Design review of an antibody Fv against a Pseudomonas DUF2513 domain-containing protein

Target sequence: MERSPDLLASILHYCVTGTSDWTLNMSVSELYNNLSVDKQQEWPEYLVAGHVWLLADAGFIEVESNGSVIVRVTWNGYEYLDGVKKRKALLNNPFLAHG

Starting Fv, with heavy and light chains each numbered sequentially: VH: QVQLQESGPGLVKPSETLSLTCTVSGGSIGEIDYDWGWIRQPPGKGLEWIGSIDYDGNTNYNPSLKSRVTISVDTSKNQFSLKMNSMTAADTAVYYCARLSEYYDSSGRDRLVTIFDYWGQGTLVTVSS VL: QSALTQPPSVSGAPGQRVAISCTGSSANIGAGNDVHWYQQLPRTAPKLLIYGTSRRASGVPDRFSGSQSGTSASLVITGLQPEDEADYFCQSLDYSLEARVFGTGTKVTVL

Backbone model:
């Protein structure tokens, strides 16, 4: 099983944008069901679950003790996602990076 | 299947503003990996990129149209929109909405490149007095 | 003058090979920008066919192939079939126009 940086970013992004609260009740099933159908084929639900574990292991999210529900995004999780967003903003206008 | 559907008026008077909406189904417009764009095709002619927007509202417009174009996103309705001011007969075209997806260029540049991977069916907009 | 120029039409009999050129400049293809190809069947929306110059989109048969060299790119269809009759558009980035630009389009006719 290889890590997918895109799936890590997608999970964090959904957690950050899916609520107006600092605390979450975010299940693996909810994350999976909110992917587009072509992404659901690329990332089956067990792969989403595995990447939730990886994010928790990296200290980017906190999960409840059984590992099935995300309860918050950590400071390091926000910093990682902000870095992804900064890179995407640069790529959103490819004409600034020509050289 | 991800699906995009254009909606809006098929007839616009000269000098008026075109307003189109694209509704997305089978996926969330708020997904971080995708941009959302508009392309047009005059009848019997080629394609012209109008612009794109991401979930966060960052836009990229074709400079030839930028002064007349506004693209916006409404994540709560899973929609994005095009407004184009000062319409003329030259703006008569089929207008498409499309998803821009990324692929990783593993060449020596290590960059993300975008392509139009899903298109709406298109809506004809006629500018006529 | 279009940034990416294509022949207006090409034709071939079933089973034959056709090639569609996409001629650009140092501002687009010649800058090392990838070339993408879209197929537009009659009265339908364009559909992604080739991306990243040579990568086939999902479900595209291997009789479609793409390449680029210098300031030009090529789409090749081998084993031409009646359902390949369509308009084909190349697309790339153009740094001079600061835009995503499409080619002028090529109608493929199956004889």
């Amino acid at each position: 099983m290889e890590r997918s940086p895109d799936l890590l970013a997608s999970i964090l992004h959904y957690c950050v944008t899916g609520t107006s609260d600092w605390t979450l009740n975010m299940s693996v099933s909810e994350l999976y069901n909110n992917l587009s159908v072509d992404k659901q084929q690329e990332w089956p639900e067990y792969l989403v679950a595995g990447h939730v574990w990886l994010l928790a292991d990296a200290g980017f999210i906190e999960v409840e003790s059984n590992g099935s529900v995300i309860v918050r995004v950590t400071w390091n999780g926000y910093e990682y996602l902000d870095g992804v967003k900064k890179r995407k903003a640069l790529l959103n206008n490819p004409f600034l990076a020509h050289g | 299947q991800v699906q995009l559907q254009e909606s809006g008026p098929g007839l616009v008077k000269p000098s008026e503003t075109l307003s189109l909406t694209c509704t997305v189904s089978g996926g969330s417009i708020g997904e971080i990996d995708y941009d959302w764009g508009w392309i047009r095709q005059p009848p019997g002619k080629g394609l012209e990129w109008i612009g794109s927007i991401d979930y966060d509202g960052n836009t990229n417009y074709n400079p030839s149209l930028k002064s007349r174009v506004t693209i916006s996103v409404d994540t709560s309705k899973n929609q994005f929109s095009l407004k184009m001011n000062s319409m003329t007969a030259a703006d008569t075209a089929v207008y498409y909405c499309a998803r821009l997806s990324e692929y990783y260029d593993s060449s020596g540049r290590d960059r993300l490149v975008t392509i139009f991977d899903y298109w709406g069916q298109g809506t004809l907009v006629t500018v006529s007095s | 003058q279009s940034a990416l120029t294509q022949p207006p039409s090409v034709s071939g009999a079933p089973g034959q090979r056709v090639a569609i050129s996409c001629t650009g400049s140092s501002a687009n293809i010649g800058a090392g920008n990838d070339v993408h190809w879209y197929q537009q069947l009659p009265r339908t929306a364009p559909k992604l066919l080739i991306y990243g110059t040579s990568r086939r989109a999902s479900g595209v048969p291997d009789r479609f192939s793409g390449s680029q060299s210098g300031t030009s790119a090529s789409l090749v269809i081998t084993g031409l079939q009646p359902e390949d009759e369509a308009d084909y558009f190349c697309q790339s980035l153009d740094y001079s126009l600061e835009a995503r630009v499409f080619g002028t389009g090529t109608k493929v006719t199956v004889l």

All structures and outcomes here are model predictions rather than experimental results.

Design 1. Together, heavy Asp35Leu and Tyr55Asp leave predicted affinity about unchanged. Heavy Asp35 only grazes target Asn92, whereas leucine rests against target Lys88 and Asn92. Heavy Tyr55 lies against target His13 and Lys85; aspartate instead hydrogen-bonds to His13 and forms a salt bridge with Lys88. Heavy Asp33 and Glu102 lose their own bridges to that lysine, so the gains and losses may cancel. The starting Fv remains the working design.

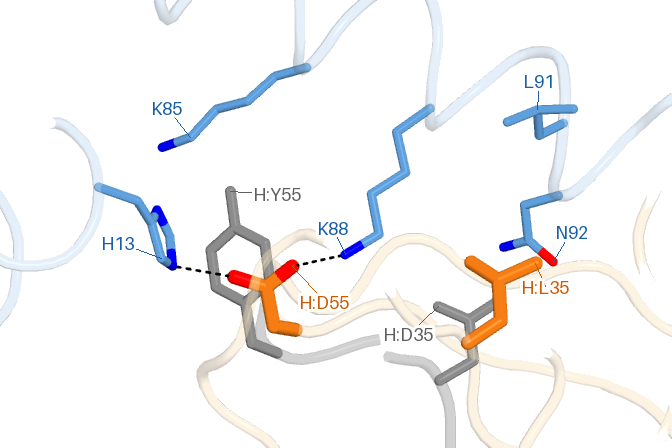
Heavy Tyr55Asp and Asp35Leu near target His13, Lys88 and Asn92, with old side chains gray, new ones orange and target residues blue. Only one of the repeated predictions is pictured each time, with dashes for its possible hydrogen bonds; some don't hold up in repeat predictions, and the text doesn't count them.

Design 2. The modeled effect of light Ala31Ser on binding is essentially null. Neither residue makes lasting contact with the target from this CDR-L1 position, so the added hydroxyl probably has nothing to engage. The substitution is not kept.

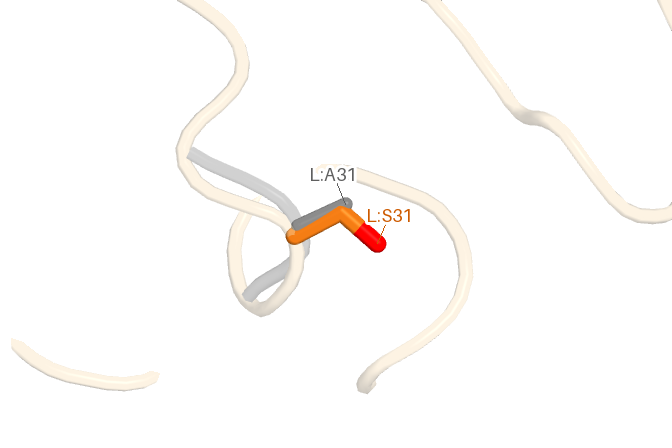
Light Ala31Ser, with the old binder laid onto the new pose and no target residue near enough to draw.

Design 3. Swapping in heavy Tyr55Leu, heavy Leu112Thr and light Leu93Tyr gives a weaker predicted binder. In the working design, heavy Tyr55 meets target His13 and Lys85, heavy Leu112 meets target Leu91, and light Leu93 meets target Pro94 and Phe95. The variant cannot be placed reliably, so its contacts are unknown. Lost nonpolar surface on the heavy chain or crowding by the light-chain tyrosine could be responsible. All three are dropped.

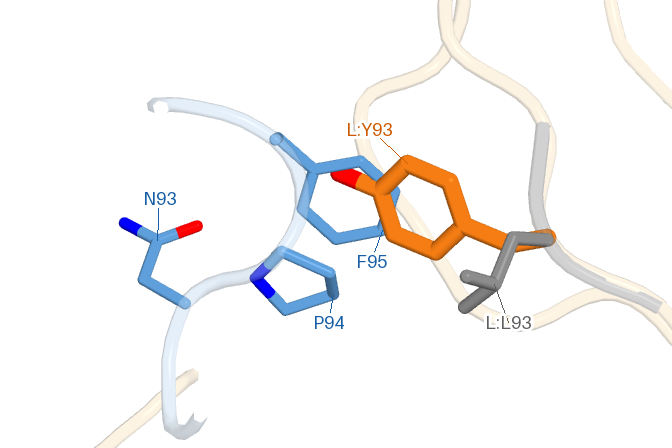
Light Leu93Tyr near target Asn93, Pro94 and Phe95, with the variant laid onto the earlier pose.

Design 4. Predicted affinity after heavy Ile29Val and light Tyr95Phe is much the same. Heavy position 29 has no persistent target contact with either side chain. At light position 95, both rings lie against target Phe95 and His98, which suggests that the hydroxyl adds little. The working design stands.

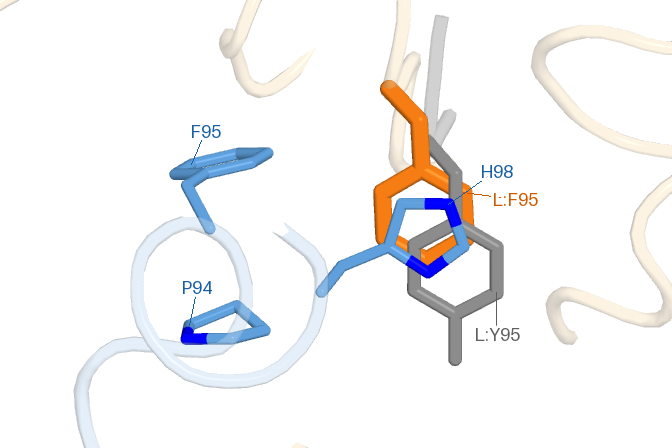
Light Tyr95Phe beside target Pro94, Phe95 and His98.

Design 5. Heavy Tyr34Leu, on its own, is predicted to hurt binding. The CDR-H1 tyrosine rests against target Lys39, and the leucine variant has no dependable pose. With target Asp38 also nearby, a purely aliphatic side chain may be a poor partner for this charged patch. Tyrosine stays.

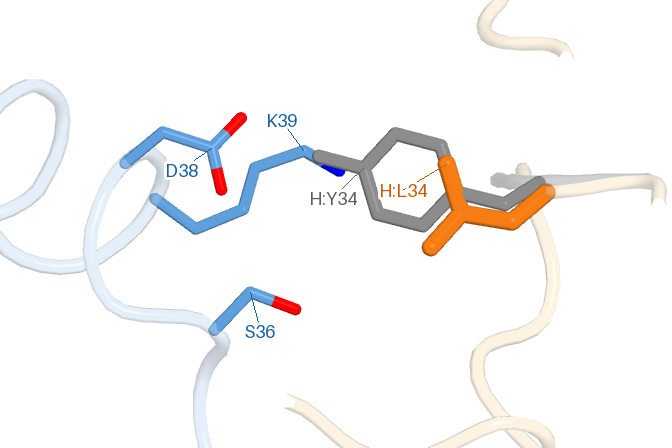
Heavy Tyr34Leu near target Ser36, Asp38 and Lys39.

Design 6. Modeled together, heavy Gly26Lys, Asp54Ser and Leu112Phe appear to leave binding largely unaffected. Heavy Gly26 shares a backbone hydrogen bond with target Val37, while lysine merely brushes target Val37 and Asp38. Heavy position 54 stays marginal to target Asn92. Heavy Phe112 keeps the leucine's contact with target Leu91 and also reaches target Arg87, perhaps offsetting the lost backbone bond. None is carried forward.

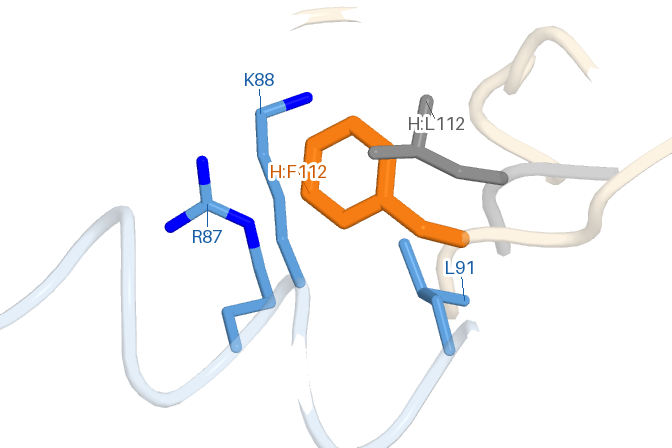
Heavy Leu112Phe beside target Arg87, Lys88 and Leu91.

Design 7. Heavy Ser52Leu, heavy Thr59Val and light Ala99Trp lower predicted affinity. The original residues sit at the margin of the interface, the heavy pair by target Asn92 and the alanine by target Phe95. No trustworthy pose emerges for the variant. Replacing hydroxyls near an asparagine may be costly, or there may be no room for leucine or tryptophan. The set is discarded.

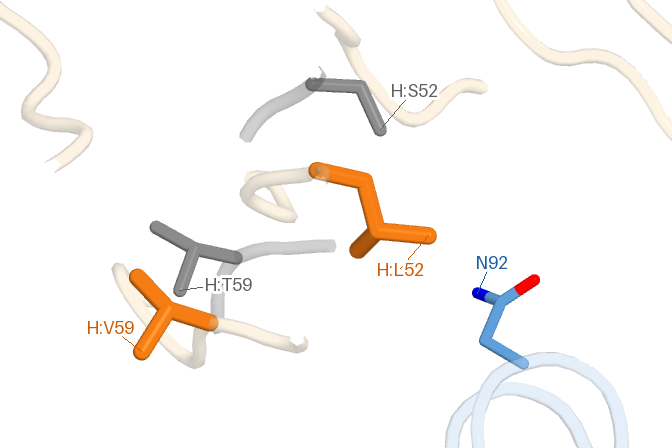
Heavy Ser52Leu and Thr59Val near target Asn92.

Design 8. The computed effect of heavy Asp54Glu with Tyr55Leu is unfavorable. Heavy Asp54 hardly reaches target Asn92, while heavy Tyr55 lies along target His13 and Lys85; the new contacts cannot be established. Tyr55Leu also appears in design 3, making it a suspect, though it is never tested alone. Aspartate is tolerated there in design 1, so the position may need some polar character more than a ring. Neither substitution is kept.

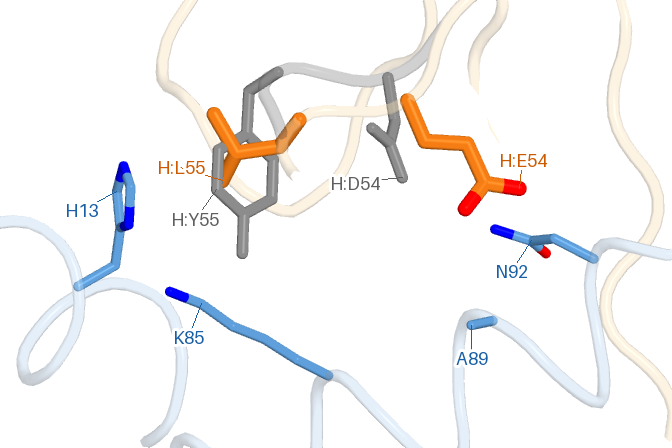
Heavy Tyr55Leu and Asp54Glu near target His13, Lys85 and Asn92.

Design 9. Swapping in heavy Gly30Tyr and Asp35Tyr yields a far stronger predicted binder. Heavy Tyr30 retains the glycine's backbone hydrogen bond to target His13, adds side-chain contact with target His13 and Thr17, and hydrogen-bonds to Thr17. Heavy Tyr35 spans target Lys88, Leu91 and Asn92, where aspartate only skimmed Asn92. Heavy Ser52 also gains hydrogen bonding to that asparagine. Both tyrosines plausibly cover helical surface that was underused, but their shares of the gain cannot be separated. This becomes the working design.

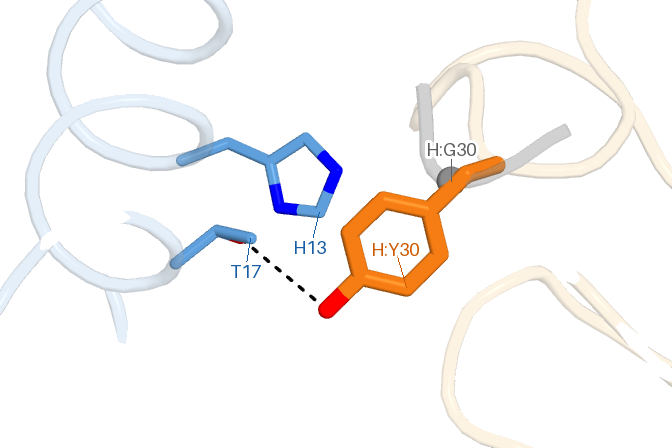
Heavy Gly30Tyr beside target His13 and Thr17.

Design 10. Predicted affinity after heavy Asp33Asn, heavy Tyr34Asp and light Tyr95Phe is improved. Heavy Asp33 bridges target Lys39 and Lys88 but sits close to the like charge of target Asp6. Neutral asparagine hydrogen-bonds to Lys88 and the Asp6 backbone. Heavy Tyr34, by now hydrogen-bonded to target Asp38 as well as touching Lys39, gives way to an aspartate that forms a salt bridge with Lys39. Light Phe95 keeps contact with target Phe95 and picks up His98. Moving the negative charge away from target Asp6 while still serving Lys39 is a plausible explanation, although neither heavy substitution is isolated. All three enter the working design.

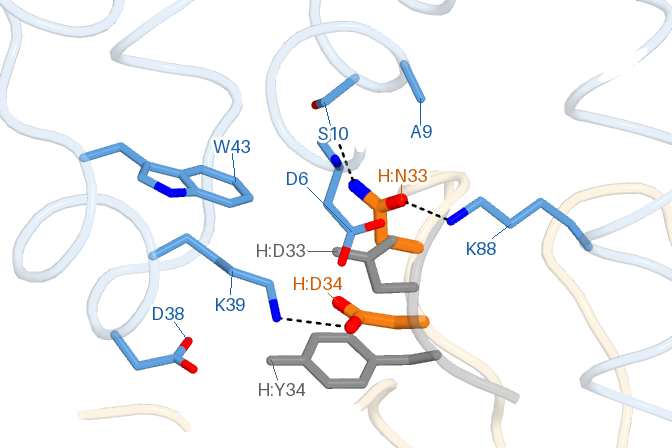
Heavy Asp33Asn and Tyr34Asp among target Asp6, Asp38, Lys39 and Lys88.

Design 11. Heavy Glu102Asn is predicted to help binding. The CDR-H3 glutamate touches target Leu91 and forms a salt bridge with target Lys88, but it too lies near target Asp6. Asparagine keeps only the Leu91 contact, while heavy Tyr104 now meets Asp6 and hydrogen-bonds to it. Relieving the repulsion appears to be worth more than the lost bridge. The substitution joins the working design.

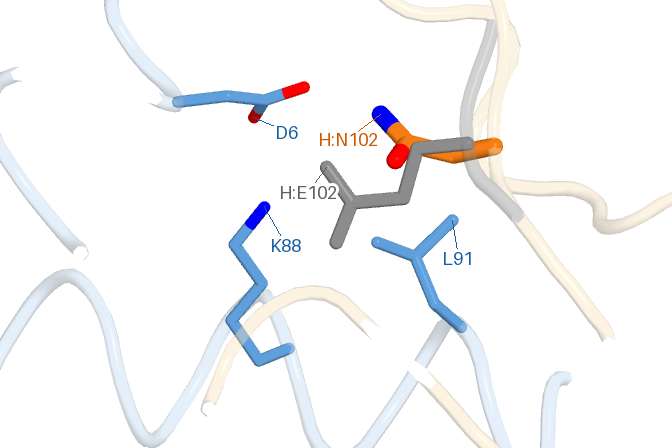
Heavy Glu102Asn with target Asp6, Lys88 and Leu91.

Design 12. Heavy Thr114Pro appears in the model to impair binding. Both side chains touch target Leu91, but with proline, heavy Tyr35 and Asn102 lose hold of it. Heavy Arg111 gains a salt bridge with target Asp6 while approaching the like-charged target Arg87. Proline restricts the backbone and removes its amide hydrogen, so it may be reshaping CDR-H3. Threonine is retained.

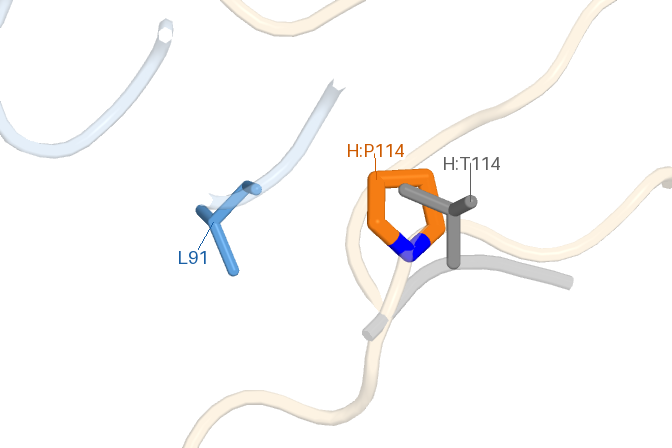
Heavy Thr114Pro beside target Leu91.

Design 13. Heavy Glu31Ser, heavy Asn60Tyr and light Asp94Leu sharply lower predicted affinity. In the working design, heavy Glu31 hydrogen-bonds to target Ser10 and Tyr14. Heavy Asn60 fits against target Asn92 and Asn93, bonding to the Asn92 backbone, while light Asp94 has only slight contact with target Phe95. The variant's placement is too uncertain to read. Serine may be too short and tyrosine too bulky to preserve those bonds, but no single cause is established. All three are dropped.

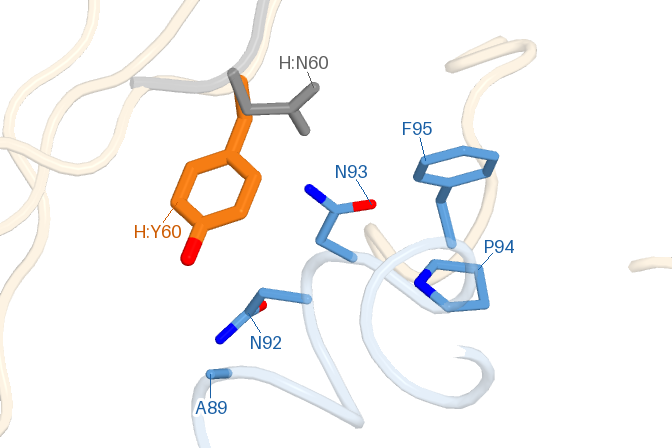
Heavy Asn60Tyr near target Asn92, Asn93 and Pro94.

Design 14. The predicted effect of light Phe95Tyr, a return to the starting residue, is about neutral. Both rings meet target Phe95, and tyrosine also touches target His98. This agrees with design 4 and suggests that the gain in design 10 comes from the heavy chain. Phenylalanine stays in the working design.

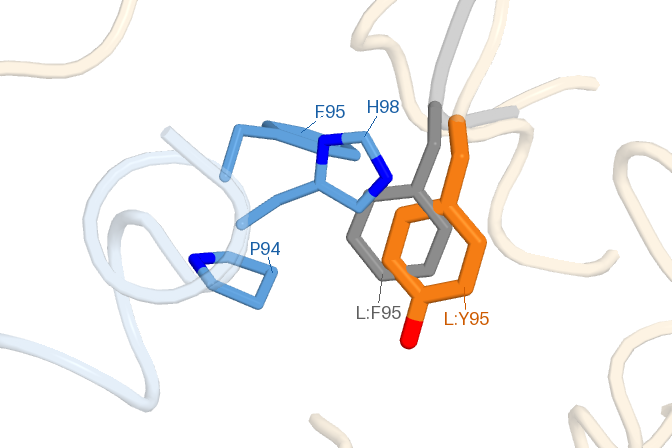
Light Phe95Tyr beside target Pro94, Phe95 and His98.

Design 15. Swapping in heavy Tyr30Asn leaves a roughly equal predicted binder. Tyrosine lies against target His13 and Thr17 with a backbone bond to His13; asparagine stays against His13 and hydrogen-bonds to both. A ring therefore seems unnecessary when a smaller polar group can engage the same residues. The working design is unchanged.

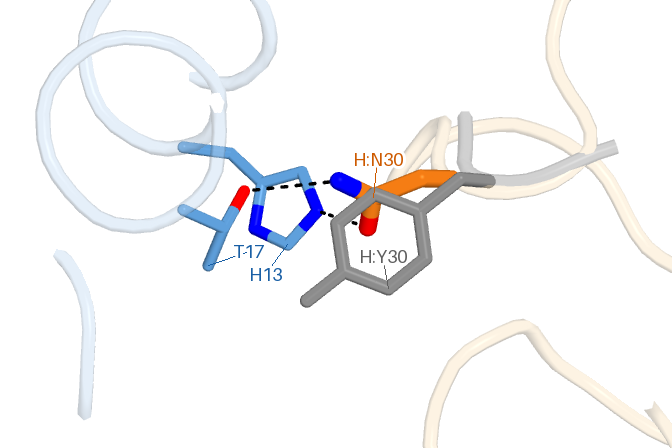
Heavy Tyr30Asn beside target His13 and Thr17.

Design 11 is the best overall, with a confidently modeled interface and far better predicted binding than the start. It carries heavy Gly30Tyr, Asp33Asn, Tyr34Asp, Asp35Tyr and Glu102Asn, plus light Tyr95Phe.

Final Fv: VH: QVQLQESGPGLVKPSETLSLTCTVSGGSIYEINDYWGWIRQPPGKGLEWIGSIDYDGNTNYNPSLKSRVTISVDTSKNQFSLKMNSMTAADTAVYYCARLSNYYDSSGRDRLVTIFDYWGQGTLVTVSS VL: QSALTQPPSVSGAPGQRVAISCTGSSANIGAGNDVHWYQQLPRTAPKLLIYGTSRRASGVPDRFSGSQSGTSASLVITGLQPEDEADYFCQSLDFSLEARVFGTGTKVTVL

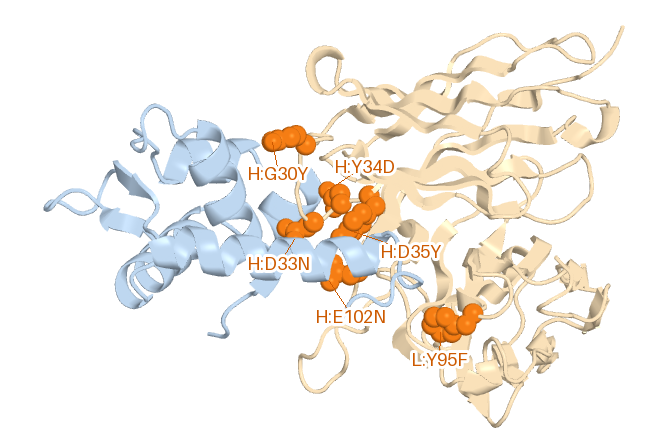
The whole final complex, with the target pale blue, the binder pale orange and side chains that differ from the start as orange spheres.

Against this target, the predictions favor broad coverage by CDR-H1. The largest gain pairs tyrosine at heavy 35, across target Lys88, Leu91 and Asn92, with a side chain at heavy 30 that reaches target His13 and Thr17; tyrosine or asparagine serves there. They also favor careful placement of charge: neutral asparagines at heavy 33 and 102, near target Asp6, and aspartate at heavy 34 for target Lys39. Heavy Arg99 and Asp110 supply complementary charges for target Asp38 and Arg87.

The favored design keeps heavy Glu31 for target Ser10 and Tyr14, heavy Tyr55 against target His13, and the small polar heavy Ser52, Asn58 and Asn60 around target Asn92. Either tyrosine or phenylalanine at light 95 suits target Phe95. The predictions argue against acidic side chains near target Asp6, leucine at heavy 34 and proline at heavy 114. Leucine at heavy 55 and bulky replacements at heavy 52 or 60 also look unfavorable, though that evidence comes only from combined substitutions.